# Side-chain chemistry at a minibinder interface with a HEAT-like repeat protein

A binder for this site must cover an exposed stretch of leucines and isoleucines while accommodating the charged side chains around it. The target is maestro heat-like repeat-containing protein family member 2B from Durocryptodira, possibly a single domain of it, and the binder is a 66-residue miniprotein that presents two helices. All structures here are computer models, and every effect on binding is a prediction drawn from them rather than a measurement.

Target sequence: MSKVKISGFVSCLKDYHHGTRGKTRCTLMLTYSNVAVHAPKEQLLSRVEADITGNVIHHYRTSCQDMHLKLTLIQNVTEISCAILETTDSQEFEFSYKLELLGYMLDFIKKEPLDSLASPVRYKAILAIRHLSKLKPSLTLEENP

Starting binder: NMRKISKKFAKYLQKYIKLNDEQIEIPKTESKKSPKAKKIIKKLRKTLNIVSKLYDEIVKEKKKSQ

Folding the sequences together gives this model.
Amino acid sequence: MSKVKISGFVSCLKDYHHGTRGKTRCTLMLTYSNVAVHAPKEQLLSRVEADITGNVIHHYRTSCQDMHLKLTLIQNVTEISCAILETTDSQEFEFSYKLELLGYMLDFIKKEPLDSLASPVRYKAILAIRHLSKLKPSLTLEENP
Amino acid sequence: NMRKISKKFAKYLQKYIKLNDEQIEIPKTESKKSPKAKKIIKKLRKTLNIVSKLYDEIVKEKKKSQ
């Protein structure tokens, strides 16, 4: 048993006990999107809105919205969007949270310092938007043939 | 009306994404105060404001049709 492994374990416990309010909420939110990533694809679309996305948004809205929580929501959007896109029925599924989540991503980008060329929040939010934009309902003229 | 707004939104969102990709290509050694960096930052800000305004119009129009 090495001292390095014991030290790492103790450090994790200290972080859990001393600085956990924001980290605990972020861990809960990421658990929801992890469920989306690993869910049987046949069951995902029926649960993704109420059981996953609704809970993520609830936790976001009821917590202090610091950088860690924003980055967590961005990761949630990316993982949920990708999980939906991997289903065979994604072209027939209209994601009711698409517009609301897009709004959060745009707001995060807008609130970043305008002269920051390498903002991780802006960069990751744009990536989330790329995935989210592929979901229905479409925002193009071709959405209404 | 909704189709017109949605078309503009998609156009300016794609423009914003393209501008952000161009900003990433600026060499890190180049000063943030350079004319090139300032021009791109100004375009990013202007385009983002347009995207945000169009987003608000879409939300407003969707509430009317519900």
């Amino acid at each position: 048993m090495s001292k390095v492994k014991i030290s790492g374990f103790v450090s994790c416990l200290k972080d859990y006990h001393h600085g956990t309010r924001g980290k605990t909420r972020c861990t809960l939110m990421l658990t929801y999107s992890n469920v989306a990533v690993h869910a049987p694809k046949e069951q995902l679309l029926s649960r993704v809105e109420a059981d996953i996305t609704g809970n993520v948004i609830h936790h976001y809205r009821t917590s202090c919205q610091d950088m860690h929580l924003k980055l967590t929501l961005i990761q949630n959007v990316t993982e949920i969007s990708c999980a939906i896109l991997e289903t065979t029925d994604s072209q027939e599924f209209e994601f009711s949270y698409k517009l609301e989540l897009l709004g959060y991503m745009l707001d995060f980008i807008k609130k970043e310092p305008l002269d920051s060329l390498a903002s991780p929040v802006r960069y990751k939010a744009i990536l989330a938007i790329r995935h989210l934009s592929k979901l229905k309902p479409s925002l193009t003229l071709e959405e209404n043939p | 009306n909704m189709r017109k707004i949605s078309k503009k939104f998609a156009k300016y969102l794609q423009k914003y994404i393209k501008l952000n990709d161009e900003q990433i290509e600026i060499p890190k050694t180049e000063s943030k105060k350079s004319p090139k960096a300032k021009k791109i930052i100004k375009k990013l800000r202007k385009t983002l404001n347009i995207v945000s305004k169009l987003y608000d119009e879409i939300v407003k129009e969707k509430k009317k049709s519900q």

Each variant is compared with the parent sequence, the best design up to that point. Substitutions are always in the binder, and residues numbered 99 or higher belong to the target.

## The face of helix 2

Combining I41W and L48E on helix 2 leaves the modelled interface about as good as before, so the parent sequence stays. Ile41 lies against target Asp115 and Leu117, whereas tryptophan reaches Leu114, Leu117 and Arg122. Glu48 keeps the leucine's contact with target Ile109 and trades Lys110 for a salt bridge to Arg122, while binder Arg45 leaves Leu114. Gains and losses may cancel.

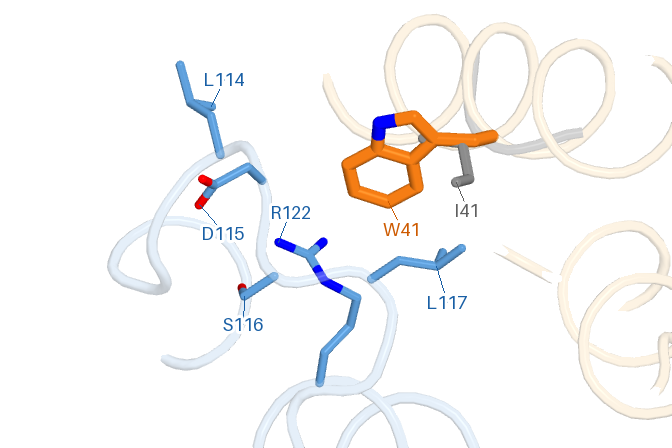
I41W near target Leu114, Leu117 and Arg122, with the old side chain gray, the new one orange and target residues blue. In every panel, a dashed line is a polar contact in that particular model; the text goes by what most predictions agree on, which may be fewer bonds.

With I41K and Y55M, the modelled interface deteriorates. Tyr55, further along helix 2, hydrogen-bonds to the backbone of target Leu99 and rests on Leu99, Leu102, Gly103 and Leu106. Methionine lacks its hydroxyl, and Lys41 brings charge near target Leu117. Either could matter, but the variant cannot be placed reliably.

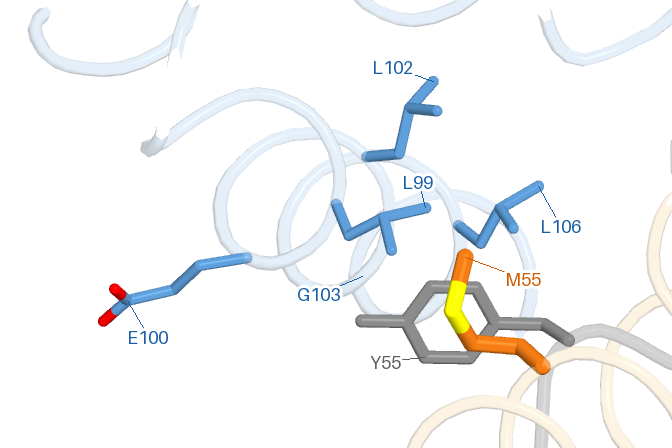
Y55M beside target Leu99, Leu102, Gly103 and Leu106.

The variant carrying K7R, Q23H and Y55K is a poorer predicted binder. On helix 1, Lys7 only grazes target Leu139, but Gln23 packs against Leu117 and hydrogen-bonds to its backbone. Histidine may not reproduce that bond, and Lys55 would bring charge among leucines, although the new contacts are uncertain.

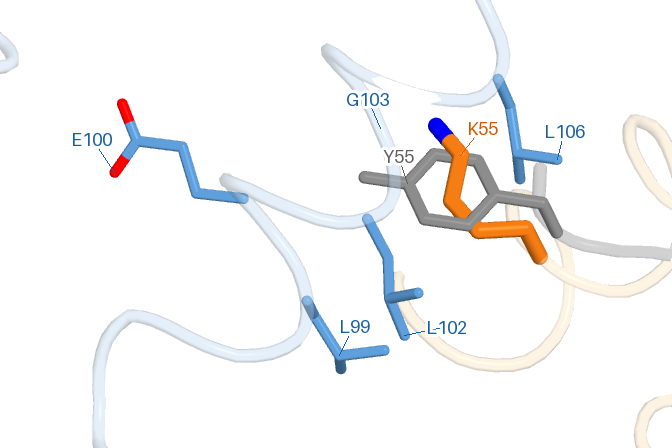
Y55K with target Leu99, Glu100 and Leu106.

Y55V together with I58M also makes a poorer predicted binder, with no dependable binding mode. Both original helix 2 residues cover target Leu99. Valine is short and has no side-chain hydrogen-bonding group, and methionine is more flexible than isoleucine, so that cover plausibly loosens.

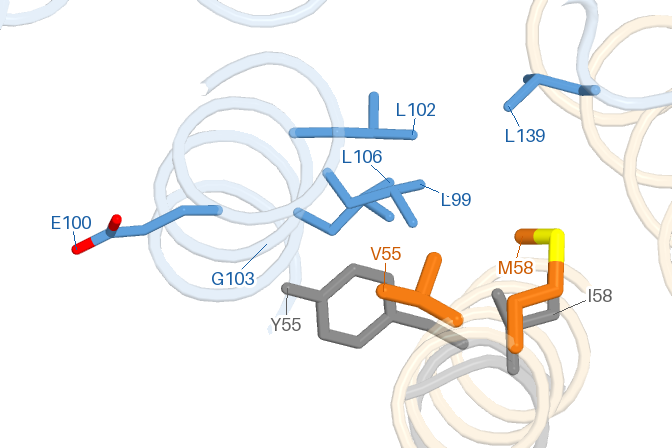
Y55V and I58M around target Leu99, Leu102 and Leu106.

## Nonpolar contacts on both helices

The modelled interface deteriorates when L13P and Q23N enter helix 1. Leu13 normally meets target Ile129, and proline here probably distorts the helix. Asparagine may also be too short to reach target Leu117 as glutamine does. The unresolved placement cannot separate these explanations.

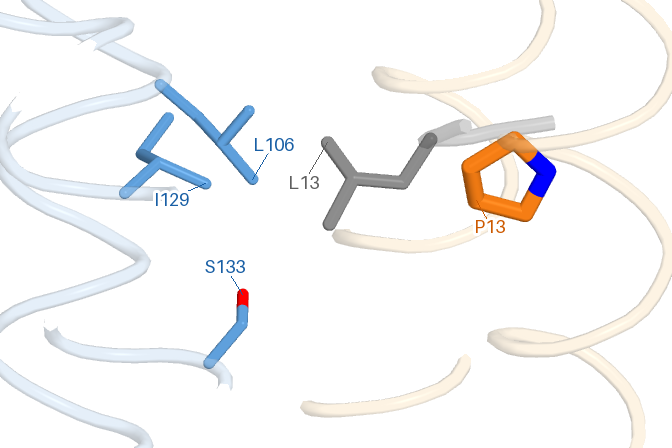
L13P near target Leu106, Ile129 and Ser133.

F9Y, I41L and Y55S yield a poorer predicted binder whose position is uncertain. Phe9 of helix 1 sits among target Leu102, Leu106 and Leu139, where an added hydroxyl might lack a partner. Leu41 alters the shape facing the target loop, and Ser55 probably falls short of the surface tyrosine covers.

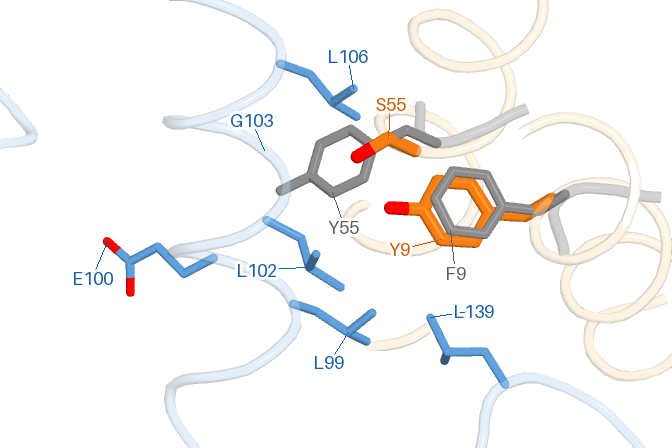
F9Y and Y55S with target Leu99, Leu102, Leu106 and Leu139.

Made alone, Y55Q gives a poorer predicted binder, again without a trustworthy geometry. Glutamine can donate a hydrogen bond but offers the target leucines less nonpolar surface. In this parent sequence, the tyrosine's packing appears difficult to give up.

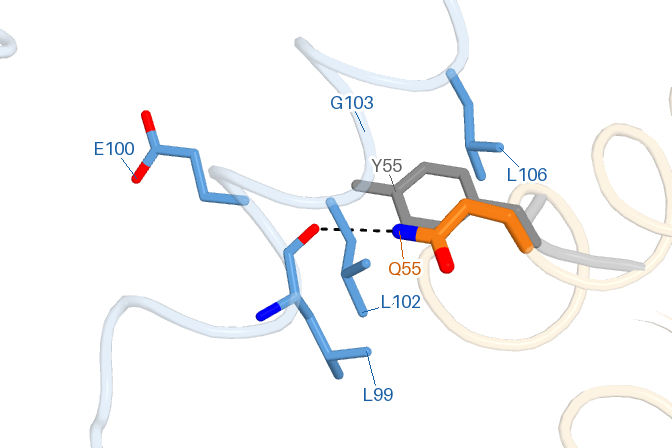
Y55Q facing target Leu99, Gly103 and Leu106.

Pairing I17W with I41L causes the modelled interface to deteriorate. Ile17 of helix 1 contacts target Ile126, where the much larger indole may not fit. Without a credible model of the complex, the reshaped side chain at 41 cannot be excluded as the cause.

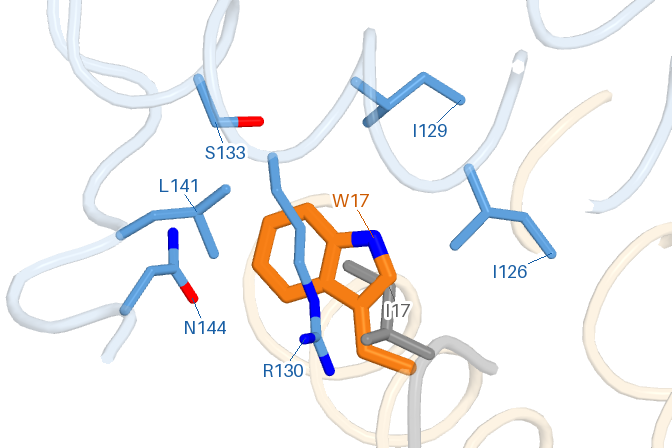
I17W beside target Ile126, Ile129 and Arg130.

F9R with V51M is a far poorer predicted binder. Both original residues touch target Leu106, Val51 doing so from helix 2. No reliable arrangement emerges, but burying arginine among leucines is a likely penalty, and the longer methionine may add crowding.

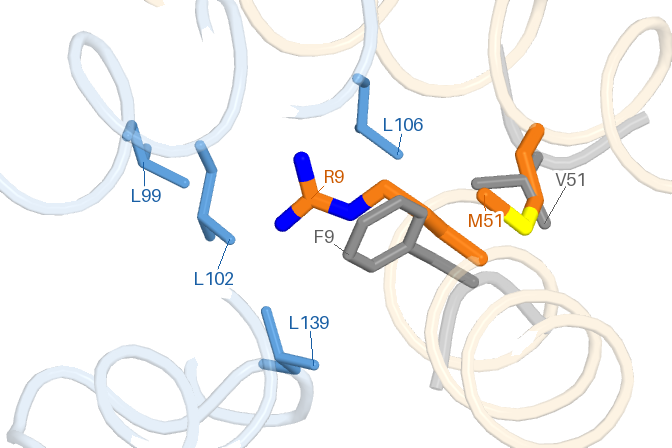
F9R and V51M around target Leu102, Leu106 and Leu139.

## The flanks of the interface

Under K7R, S52I and Y55P, the modelled interface deteriorates sharply. Lys7 and the helix 2 residue Ser52 merely brush target Leu139 and Lys110, respectively. Although the new contacts are unknown, proline is the likeliest cause, since it removes the tyrosine side chain and interrupts helical hydrogen bonding.

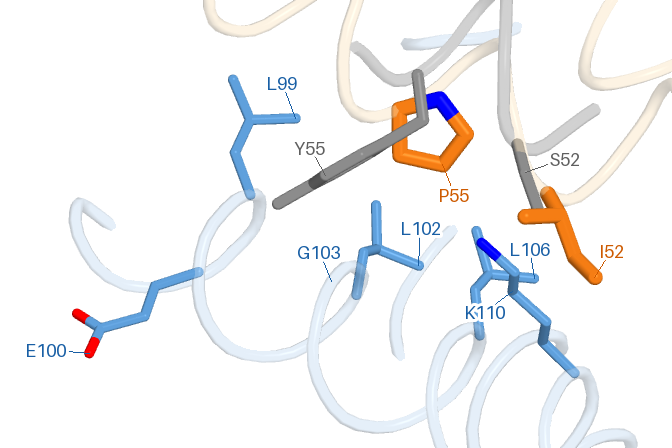
Y55P and S52I with target Leu99, Leu106 and Lys110.

The single substitution N20Y produces a better predicted binder and becomes the parent sequence. Asn20 on helix 1 touches target Ile126, and tyrosine keeps that contact while extending to Arg122. A broad ring suits both an aliphatic neighbour and the long arginine side chain, which probably outweighs the loss of contact between binder Ile24 and target Tyr123.

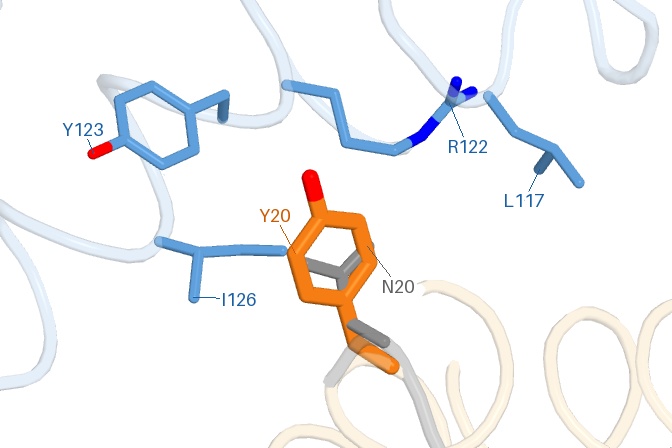
N20Y among target Arg122, Tyr123 and Ile126.

Introducing R45M, S52I and K62Y into helix 2 gives a far poorer predicted binder, which is set aside. Arg45 and Lys62 lie against target Leu114 and Leu99, and Ser52 skims Lys110. All three positions become more hydrophobic, but the variant has no well-defined placement and the contacts do not explain the large drop.

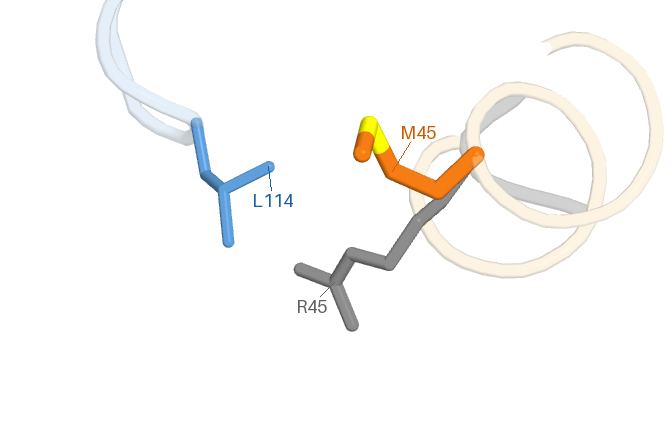
R45M next to target Leu114.

With S6M and D56K, the modelled interface improves greatly, and both are carried forward. On helix 1, Ser6 scarcely reaches target Leu139, whereas methionine packs against it, plausibly extending the nonpolar contact. On helix 2, Asp56 has no persistent partner, and lysine sits near the like charge of target Lys110. Methionine offers the clearer explanation, but neither substitution is tested alone.

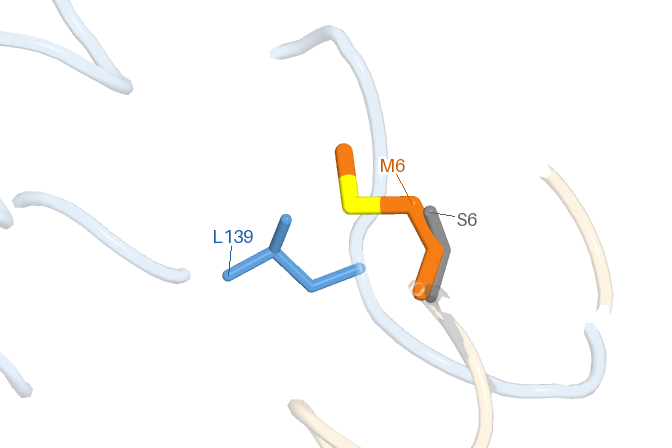
S6M next to target Leu139.

## Polar contacts and the connecting loop

L44E and R45G, adjacent on helix 2, make a better predicted binder and join the parent sequence. Leu44 has no steady target contact, but glutamate forms a salt bridge with target Arg122. Gly45 gives up most of the arginine's contact with target Leu114. Binder Gln23 gains hydrogen bonds to Arg122 and the Leu114 backbone, and Ile24 meets Leu117, while Tyr20 loses a contact with target Tyr123. Charge pairing and freed space may both contribute.

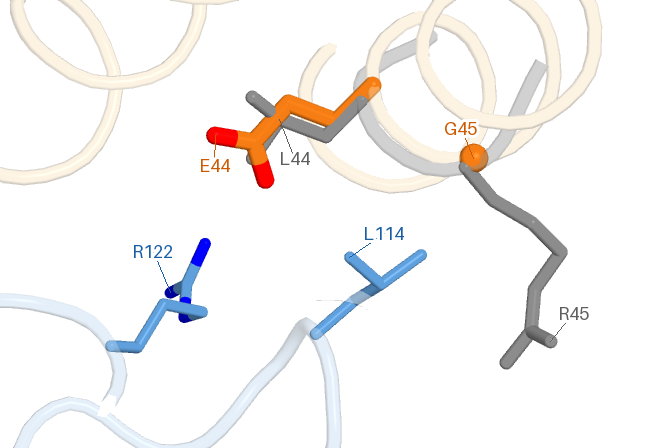
L44E and R45G with target Leu114 and Arg122.

The modelled interface is essentially unchanged by T29I and S52I, and neither is kept. Position 29 on helix 1 has no lasting target contact with either residue. Ser52 by now packs against target Lys110 and isoleucine does the same, while binder Ile24 loses Leu117. The added nonpolar surface apparently finds no new partner.

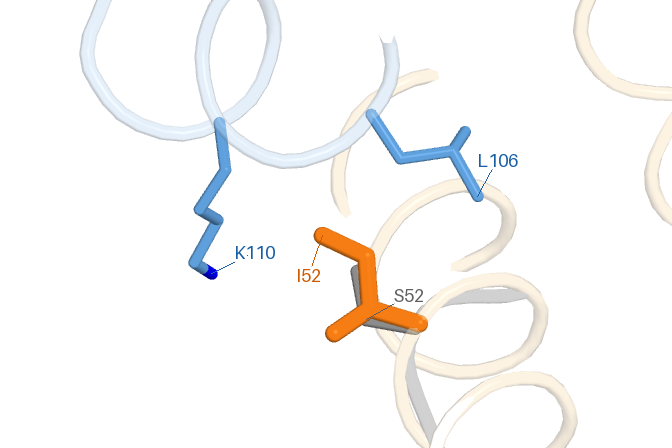
S52I near target Leu106 and Lys110.

I17L, K32P and Y55Q together give a better predicted binder, which replaces the parent sequence. Ile17 now only grazes target Ile126, Ile129 and Arg130, whereas leucine settles against the latter two. Position 32, in the connecting loop, makes no steady contact before or after. Gln55 preserves the tyrosine's hydrogen bond to the Leu99 backbone and its packing against Leu99, Gly103 and Leu106.

Elsewhere, binder Phe9 gains target Leu102, Pro27 gains Leu117 and Lys56 forms a salt bridge with Asp107, while Tyr16 loses Ile109 and Ile24 loses Leu117. Because Y55Q alone was unfavorable earlier, its accommodation here probably depends on the other accumulated substitutions, and it need not be beneficial itself.

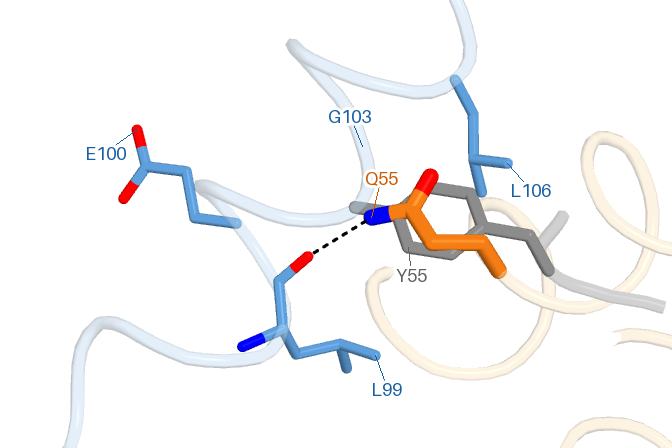
Y55Q with target Leu99, Glu100, Gly103 and Leu106.

## Requirements of the whole site

The best design carries S6M, I17L, N20Y, K32P, L44E, R45G, Y55Q and D56K. It is a far better predicted binder than the starting design, and its interface is modelled with confidence.

Final binder: NMRKIMKKFAKYLQKYLKLYDEQIEIPKTESPKSPKAKKIIKKEGKTLNIVSKLQKEIVKEKKKSQ

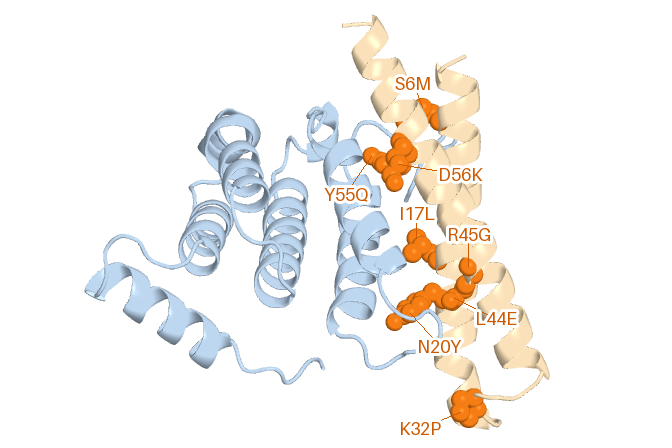
The final complex, with the target pale blue, the binder pale orange and side chains that differ from the start as orange spheres.

The predictions favor nonpolar side chains along helix 1: Met6 and Phe9 at target Leu139, with Phe9 also covering Leu102 and Leu106, and Leu13 and Leu17 at Ile129. A ring at position 20, spanning target Arg122 and Ile126, is the only gain traced to a single substitution. On helix 2, Leu48, Val51, Ile58 and Val59 cover the target surface from Lys110 to Leu99. Position 55 appears to need a side chain that both packs and reaches the Leu99 backbone with a hydrogen bond, either tyrosine or, in a suitable background, glutamine.

Around this core, the favored design pairs binder Asp21 with target Arg130, Glu44 with Arg122 and Lys56 with Asp107, while Gln23 hydrogen-bonds to Arg122 and the target loop. Although the evidence comes mostly from combined substitutions, the predictions argue against proline at helical positions 13 and 55, positive charge at 9 or 55, short side chains at 55, tryptophan at 17, and added hydrophobicity that has no nonpolar partner to meet.